# Side-chain changes in a minibinder against a fimbrial adhesin

The target is a fimbrial adhesin from Enterobacteriaceae: MALAPRREVKIFNIQLQCSGGVSESGYANIHTTFSGNLATSTTAAQGVLINEKSGNAAAKGIGVQVLKDGTPLEFSKKYNIGTLQTQETRYITLPYRARFYQYASTTSTGEVESHMIFNLTYD

The starting design is a minibinder of 85 residues: GFAIRSLTVRDEDGNEETYEFEAADADDDEEEEQARLRSRSPSSSGGRLVISLENPRRSSRRTADGRRIETLQATLVFRFSALLQ

Here is the predicted structure of the unmutated complex.
Amino acid sequence: MALAPRREVKIFNIQLQCSGGVSESGYANIHTTFSGNLATSTTAAQGVLINEKSGNAAAKGIGVQVLKDGTPLEFSKKYNIGTLQTQETRYITLPYRARFYQYASTTSTGEVESHMIFNLTYD
Amino acid sequence: GFAIRSLTVRDEDGNEETYEFEAADADDDEEEEQARLRSRSPSSSGGRLVISLENPRRSSRRTADGRRIETLQATLVFRFSALLQ
């Protein structure tokens, strides 16, 4: 049976409450970077994570693509999401979407588990 | 779903703290108590991940030190079932 799995779009948000900092002599840039194990034959700019689930229960040929503002999230790219002044508190919401991505010519249904590393640098 | 597995926080002096989270994937669940015993904020619910960035040196009076978080690393987990439609 060569049936394509249903694409699923899931909205997720990373909501940050940034506070603290040094004295009034400085401010910091807030940067984010994402990394993870990429789906076979994809590039970092395609934003596709490989399926870490293995065995007979695992979906095959399918990964998880992460989207930022409707376009693929580029892994290893440094995004500036704002600045933080001394003693400032900021609330920042980063909206993303996750969907299935077919990276192989054939696929099968099953479980999908993907891992992504979110990095935030406060400099 | 979407959930956080671990969080590592490193301040500007290189001090590092790592938090691990149990899979808390039910809305209003009976298993959440055990998850809370191993984890704290941030949390995730309904596709939302909330992370609070605080000065980790609260006991040293923040004004005296002014220390802040330089990096934060979170491992996020996506779990889905790819089903026939």

The site centres on two target strands, K10 to S19 and G110 to D123. In the starting design, binder residues 49 to 53 form backbone hydrogen bonds with the first, and a long binder strand, residues 70 to 82, pairs with the second. Along the way, binder side chains meet hydrophobic target residues such as F12, F100, M116 and F118.

All structures and binding outcomes here are computer predictions, not measurements. Each mutant is made from, and compared with, the best design so far, called the baseline.

## 1. L49F/F80L/A82V

Binder L49 pairs through its backbone with target N13 and Q15. Binder F80 rests against target K10, V64 and F100, and binder A82 also meets F100. The triple mutation yields a binder predicted to grip the target about as firmly as the baseline, so it is not kept.

F49 touches target I14 but loses the backbone pairing, and L80 retains only F100 as a packing partner. V82 adds target P5, A59, I62 and T109. Gains and losses may cancel.

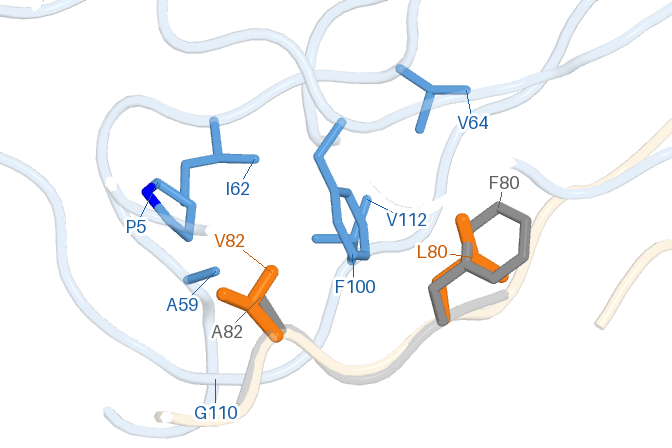
A82V and F80L near target P5, I62, V64 and F100, with old side chains gray, new ones orange and target residues blue. Only one of the repeated predictions is pictured each time, with dashes for its possible hydrogen bonds; the text follows the consensus of the predictions, so the two can differ.

## 2. I51L

Binder I51 makes backbone hydrogen bonds with target Q15 and Q17. With leucine here, the modelled complex is about as tight as before, and the baseline stands.

L51 keeps those bonds and reaches target L16 and F118. Exchanging one hydrophobic isomer for another probably alters burial too little to matter.

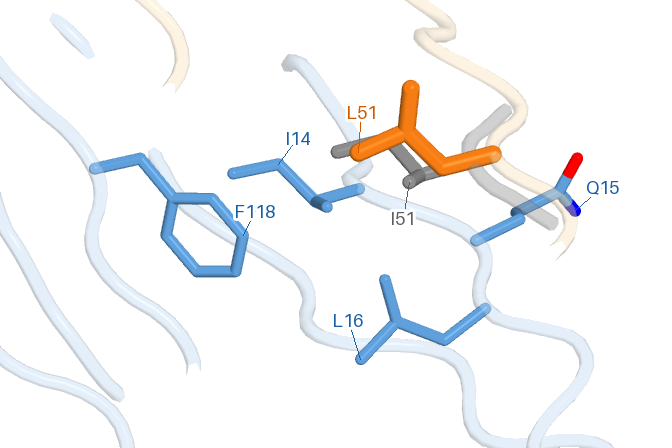
I51L beside target I14, Q15, L16 and F118.

## 3. S81D

Binder S81 forms a hydrogen bond with target E111. The S81D mutant comes out level with the baseline in predicted affinity and is set aside.

Aspartate puts a negative charge close to that of E111. Repulsion might be expected, but solvent may screen the pair.

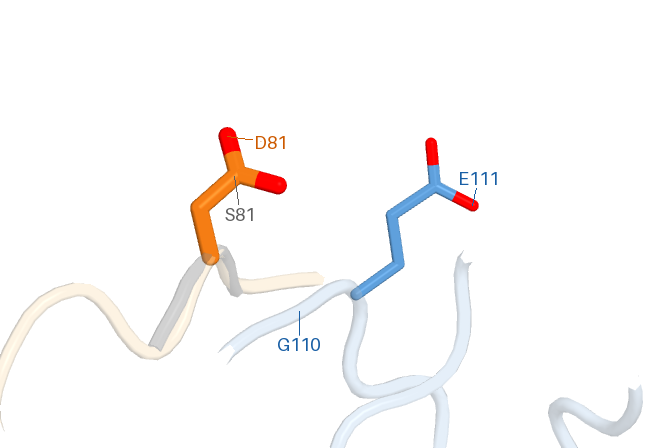
S81D beside target G110 and E111.

## 4. L49M/V50S/L76M

Binder L49 pairs with target N13 and Q15, while its neighbour V50 only grazes Q15. Binder L76 bonds to the backbone of target M116 and leans on F118. After these mutations, predicted binding improves greatly, and the mutant becomes the baseline.

The binder shifts on the target. M49 now lies against target E8, V9, K10 and F100, and S50 has no consistent contact. M76 keeps its backbone bond and spreads across target F12, I14, M116 and F118. The binder's first strand also engages, with A3 pairing with target S19 and I4 meeting target L120, while the salt bridge from binder R5 to target E113 is among the contacts lost.

Flexible methionines may suit these uneven surfaces, and losing the strand-favoring valine may ease the rearrangement. Because the mutations come together, none can be credited alone.

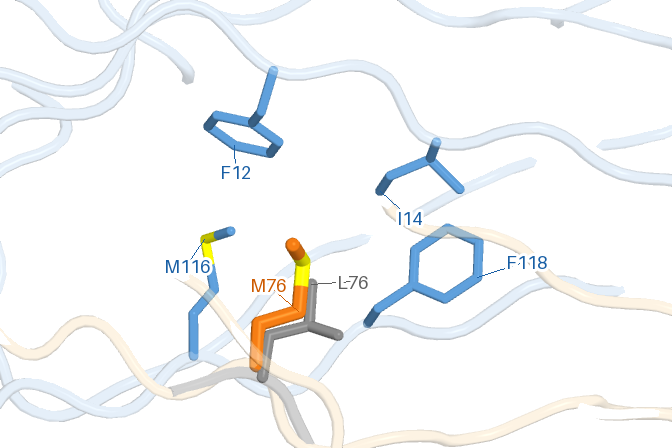
L76M among target F12, I14, M116 and F118.

## 5. R5T/R10W/M76L

Binder R5 contacts target Q17 and S19, binder R10 pairs with target N13, and binder M76 sits among target F12, I14, M116 and F118. Carrying all three mutations, the design is expected to bind much like the baseline, which stays.

All three positions keep their backbone pairing. T5 loses target S19, W10 lies against target N13, and L76 packs only against target M116. Either methionine is dispensable in this pose, or new contacts, including binder I4 with target L16, compensate.

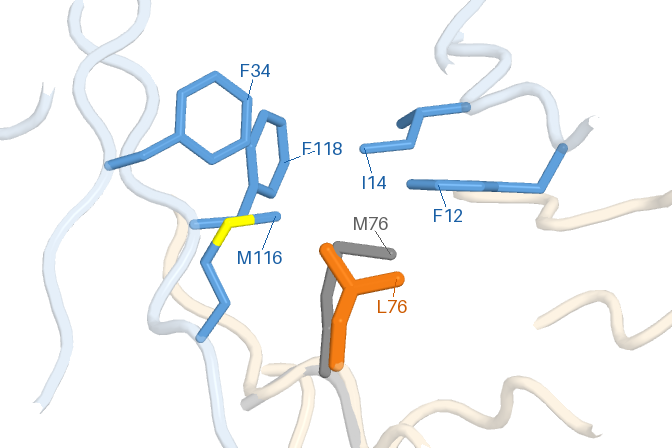
M76L among target F12, I14, F34, M116 and F118.

## 6. G1R

Binder G1, at the tip of the chain, brushes target G21. G1R yields a binder whose computed grip matches the baseline's, so glycine remains.

The arginine only skims target S19 to V22. A long side chain on a free terminus is probably too mobile to add much.

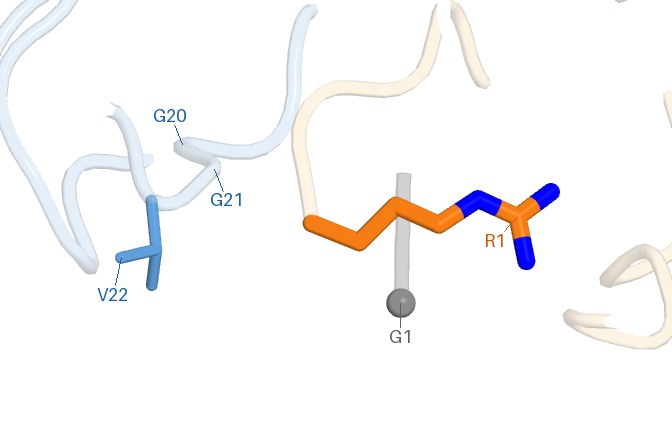
G1R near target G20, G21 and V22, with the old binder laid onto the new pose.

## 7. R48N

Binder R48, in a loop, forms a salt bridge with target E8. The complex bearing R48N is predicted to be about as tight as the baseline complex, and the mutation is dropped.

N48 loses the bridge and makes only glancing contact with target P5. Surface ion pairs compete with water, which may be why this one seems expendable.

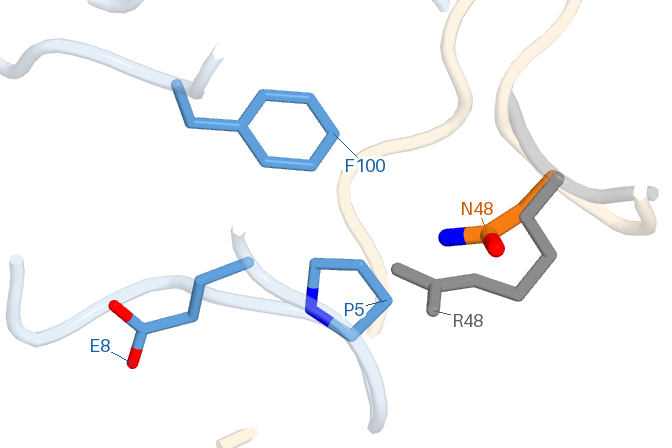
R48N near target P5, E8 and F100.

## 8. A74V

Binder A74 pairs with the backbone of target F118. A74V leaves predicted affinity essentially unchanged, and alanine is retained.

V74 adds packing against target F118, while binder L7 and V9 also gain hydrophobic contacts. The contacts do not explain why no benefit follows.

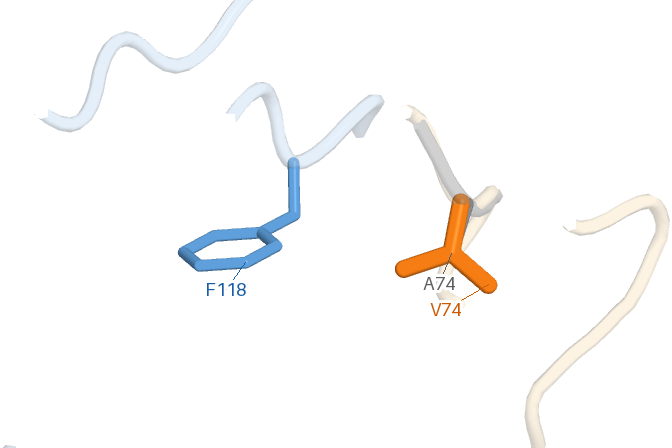
A74V beside target F118.

## 9. I51V

In the current pose, binder I51 rests on target F12. After I51V, modelled binding remains comparable, and the baseline is unchanged.

Valine still reaches F12, so the extra carbon of isoleucine appears unnecessary.

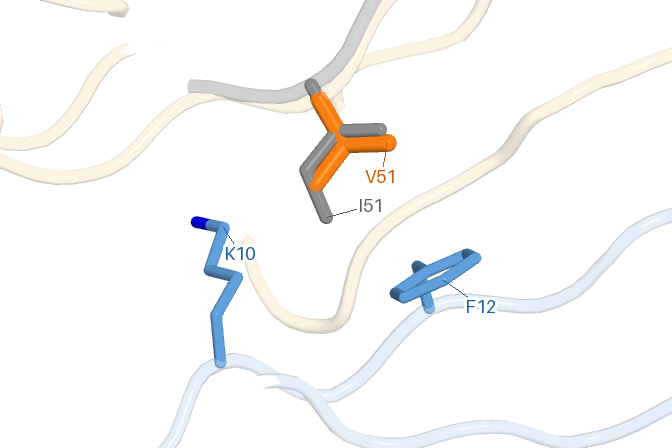
I51V beside target K10 and F12.

## 10. S81T

Binder S81 still hydrogen bonds to target E111. Carrying S81T, the binder is predicted to be neither stronger nor weaker, so serine stays.

T81 loses the bond and lies only loosely near target F100 and G110. As with S81D, the result suggests that this bond contributes little.

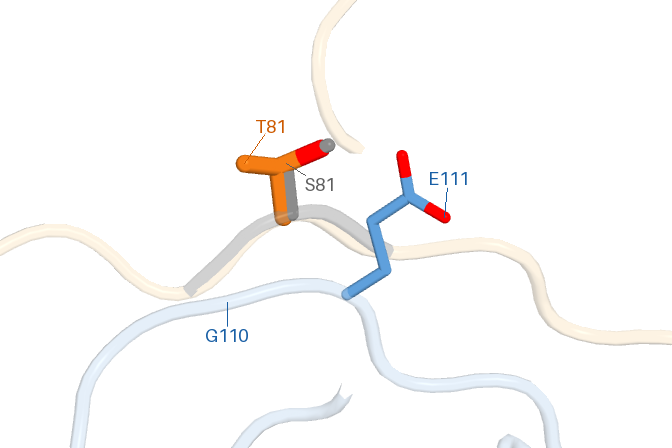
S81T beside target G110 and E111.

## 11. E70Y

Binder E70, near the beginning of the long strand, pairs with target Y122 through its backbone. E70Y yields a binder predicted to grip the target more firmly, and it becomes the baseline.

Y70 keeps the pairing and adds side-chain packing against target Y122. Elsewhere, binder F2 gains target L84 and binder T75 gains target I117, while binder A3 and L72 lose packing against target Y122 and L120, respectively. The likely reason for the gain is that an aromatic ring covers the target's tyrosine better than a charged glutamate can.

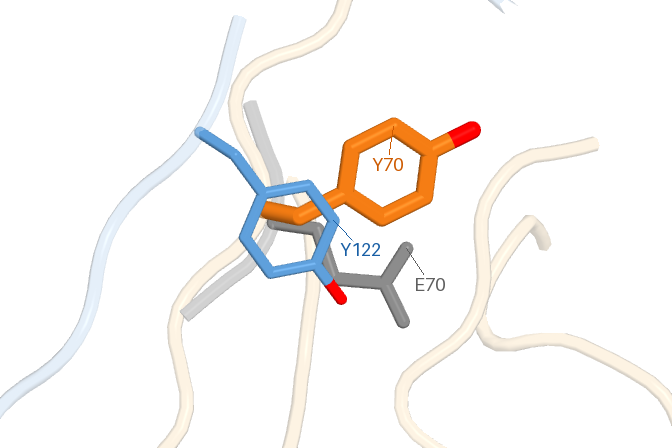
E70Y beside target Y122.

## 12. S81L

Binder S81 now has only faint contact with target F100, G110 and E111. With S81L, the computed complex is no tighter or looser to any clear degree, and the mutation is not kept.

L81 settles against target G110 and E111. A glycine and a charged residue probably offer leucine little hydrophobic surface to bury.

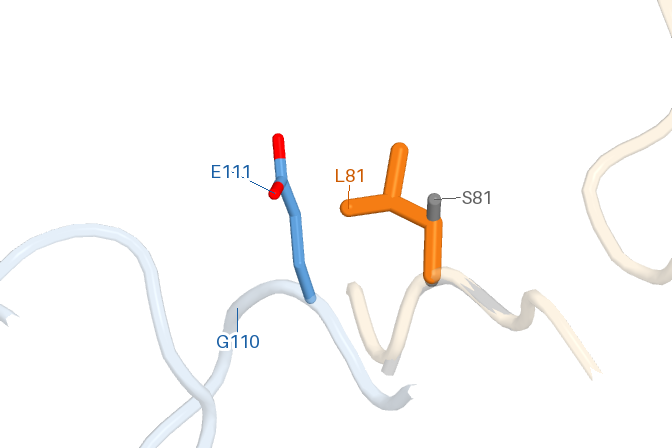
S81L beside target G110 and E111.

## 13. R10Q

Binder R10 pairs with target N13 and also hydrogen bonds to target Q15. The R10Q mutant is on a par with the baseline in predicted affinity, so arginine remains.

Q10 gives up the Q15 bond but keeps the pairing and lies against N13. The backbone bond, which also survives with tryptophan, may matter more than the side chain.

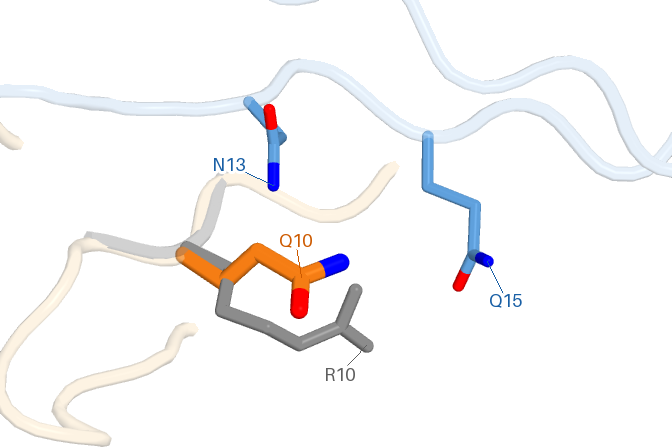
R10Q beside target N13 and Q15.

## 14. V9Y/R48D/Q85L

Binder V9 grazes target F12 and N13, binder R48 bridges to target E8, and the binder's terminal Q85 lies on target A4 and P5. After the three mutations, predicted binding remains comparable, and none is carried forward.

Y9 packs against target F12 and I14, D48 has no lasting contact, and L85 moves to target I62 and T109. New packing may offset the lost bridge, or all three positions may be peripheral.

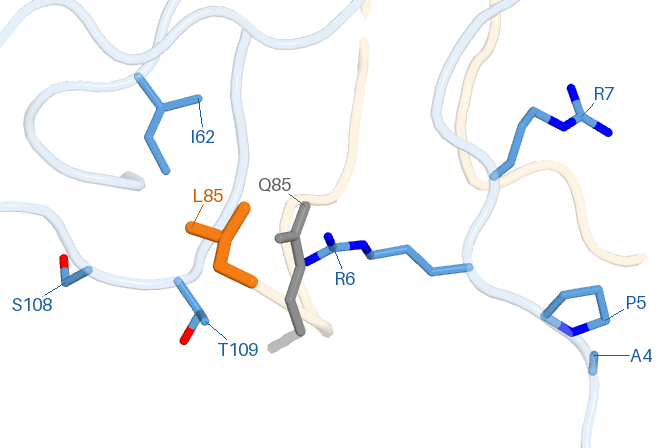
Q85L near target A4, P5, I62 and T109.

## 15. R10L/D13Q/V77T

Binder R10 bonds to target N13 and Q15, binder D13 forms a salt bridge with target K10, and binder V77 rests on target E113 and H115. Carrying these mutations, the binder is expected to be about as strong as the baseline, which is retained.

L10 keeps only the backbone bond, Q13 scarcely reaches target K10, and T77 preserves valine's contacts, probably because the two share a shape. Once more, polar side-chain links appear replaceable.

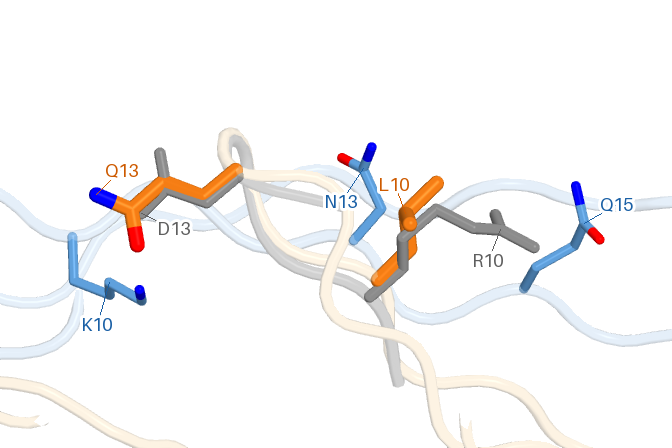
R10L and D13Q near target K10, N13 and Q15.

## 16. I4N/F80L/L83W

Binder I4 packs against target C18, L120 and Y122, and binder F80 against target V64, A98 and F100. Binder L83 just brushes target A4 and T109. The combination yields a binder with about the same modelled grip as the baseline and is set aside.

N4 trades some packing for hydrogen bonds to target Q17 and Y122, and L80 loses target V64 and A98. W83 covers a broad target patch including R6, A59, I62, F100 and V112. The large ring may repay the losses, although its effect is not isolated.

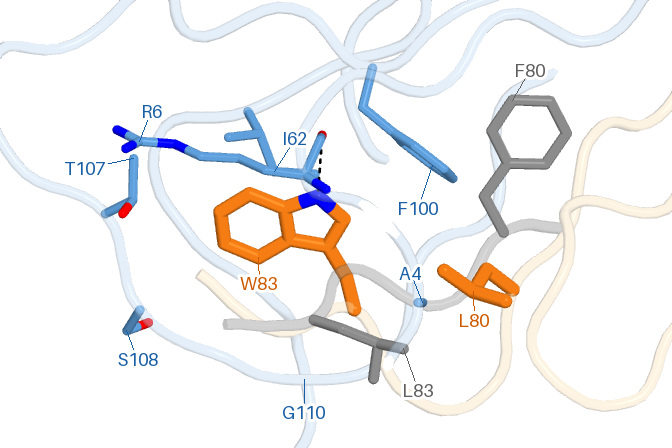
L83W and F80L near target A4, R6, I62 and F100.

## 17. M76Y

Binder M76 contacts target F12, I14, M116 and F118. The complex bearing M76Y is predicted to be about as tight as before, so methionine stays.

Y76 keeps the backbone bond and all these partners except F12. The hydrophobic patch seems able to accommodate several side-chain shapes.

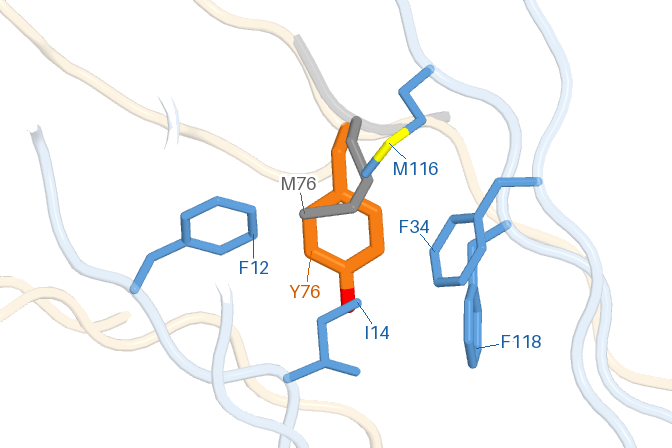
M76Y among target F12, I14, F34, M116 and F118.

## The resulting design

The best design carries L49M/V50S/E70Y/L76M and is predicted to bind far better than the start: GFAIRSLTVRDEDGNEETYEFEAADADDDEEEEQARLRSRSPSSSGGRMSISLENPRRSSRRTADGRRIYTLQATMVFRFSALLQ

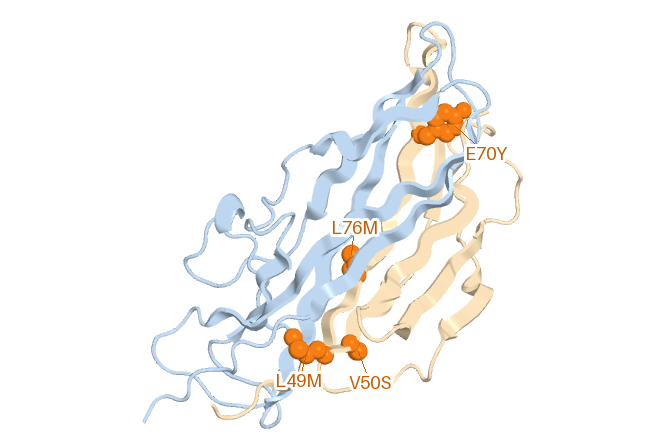
The whole final complex, with the target pale blue, the binder pale orange and side chains that differ from the start as orange spheres.

## What this target wants from a binder

The predictions favor a binder that pairs with both target strands. Binder residues 3 to 12 run along target S19 to I11, and binder residues 70 to 82 along target Y122 to G110. On the long strand, hydrophobic L72, M76, F78 and F80 cover the target surface that includes F12, V64, F100, M116 and F118. Binder L72 and F78 are never varied, so their role is inferred from contacts alone.

The clearest single preference is for tyrosine over glutamate at binder position 70, against target Y122. The largest predicted gain comes from methionines at 49 and 76 together with serine at 50, accompanied by a shift in pose. Once that pose is established, position 76 also accepts tyrosine, and valine suffices at 51.

The predictions give little reason to tune binder positions 1, 10, 48 or 81, or to assume that an added contact means tighter binding. No mutant is plainly worse, so what to avoid is an inference: changes that would break the final backbone pairing, or place charges against the target's hydrophobic surface.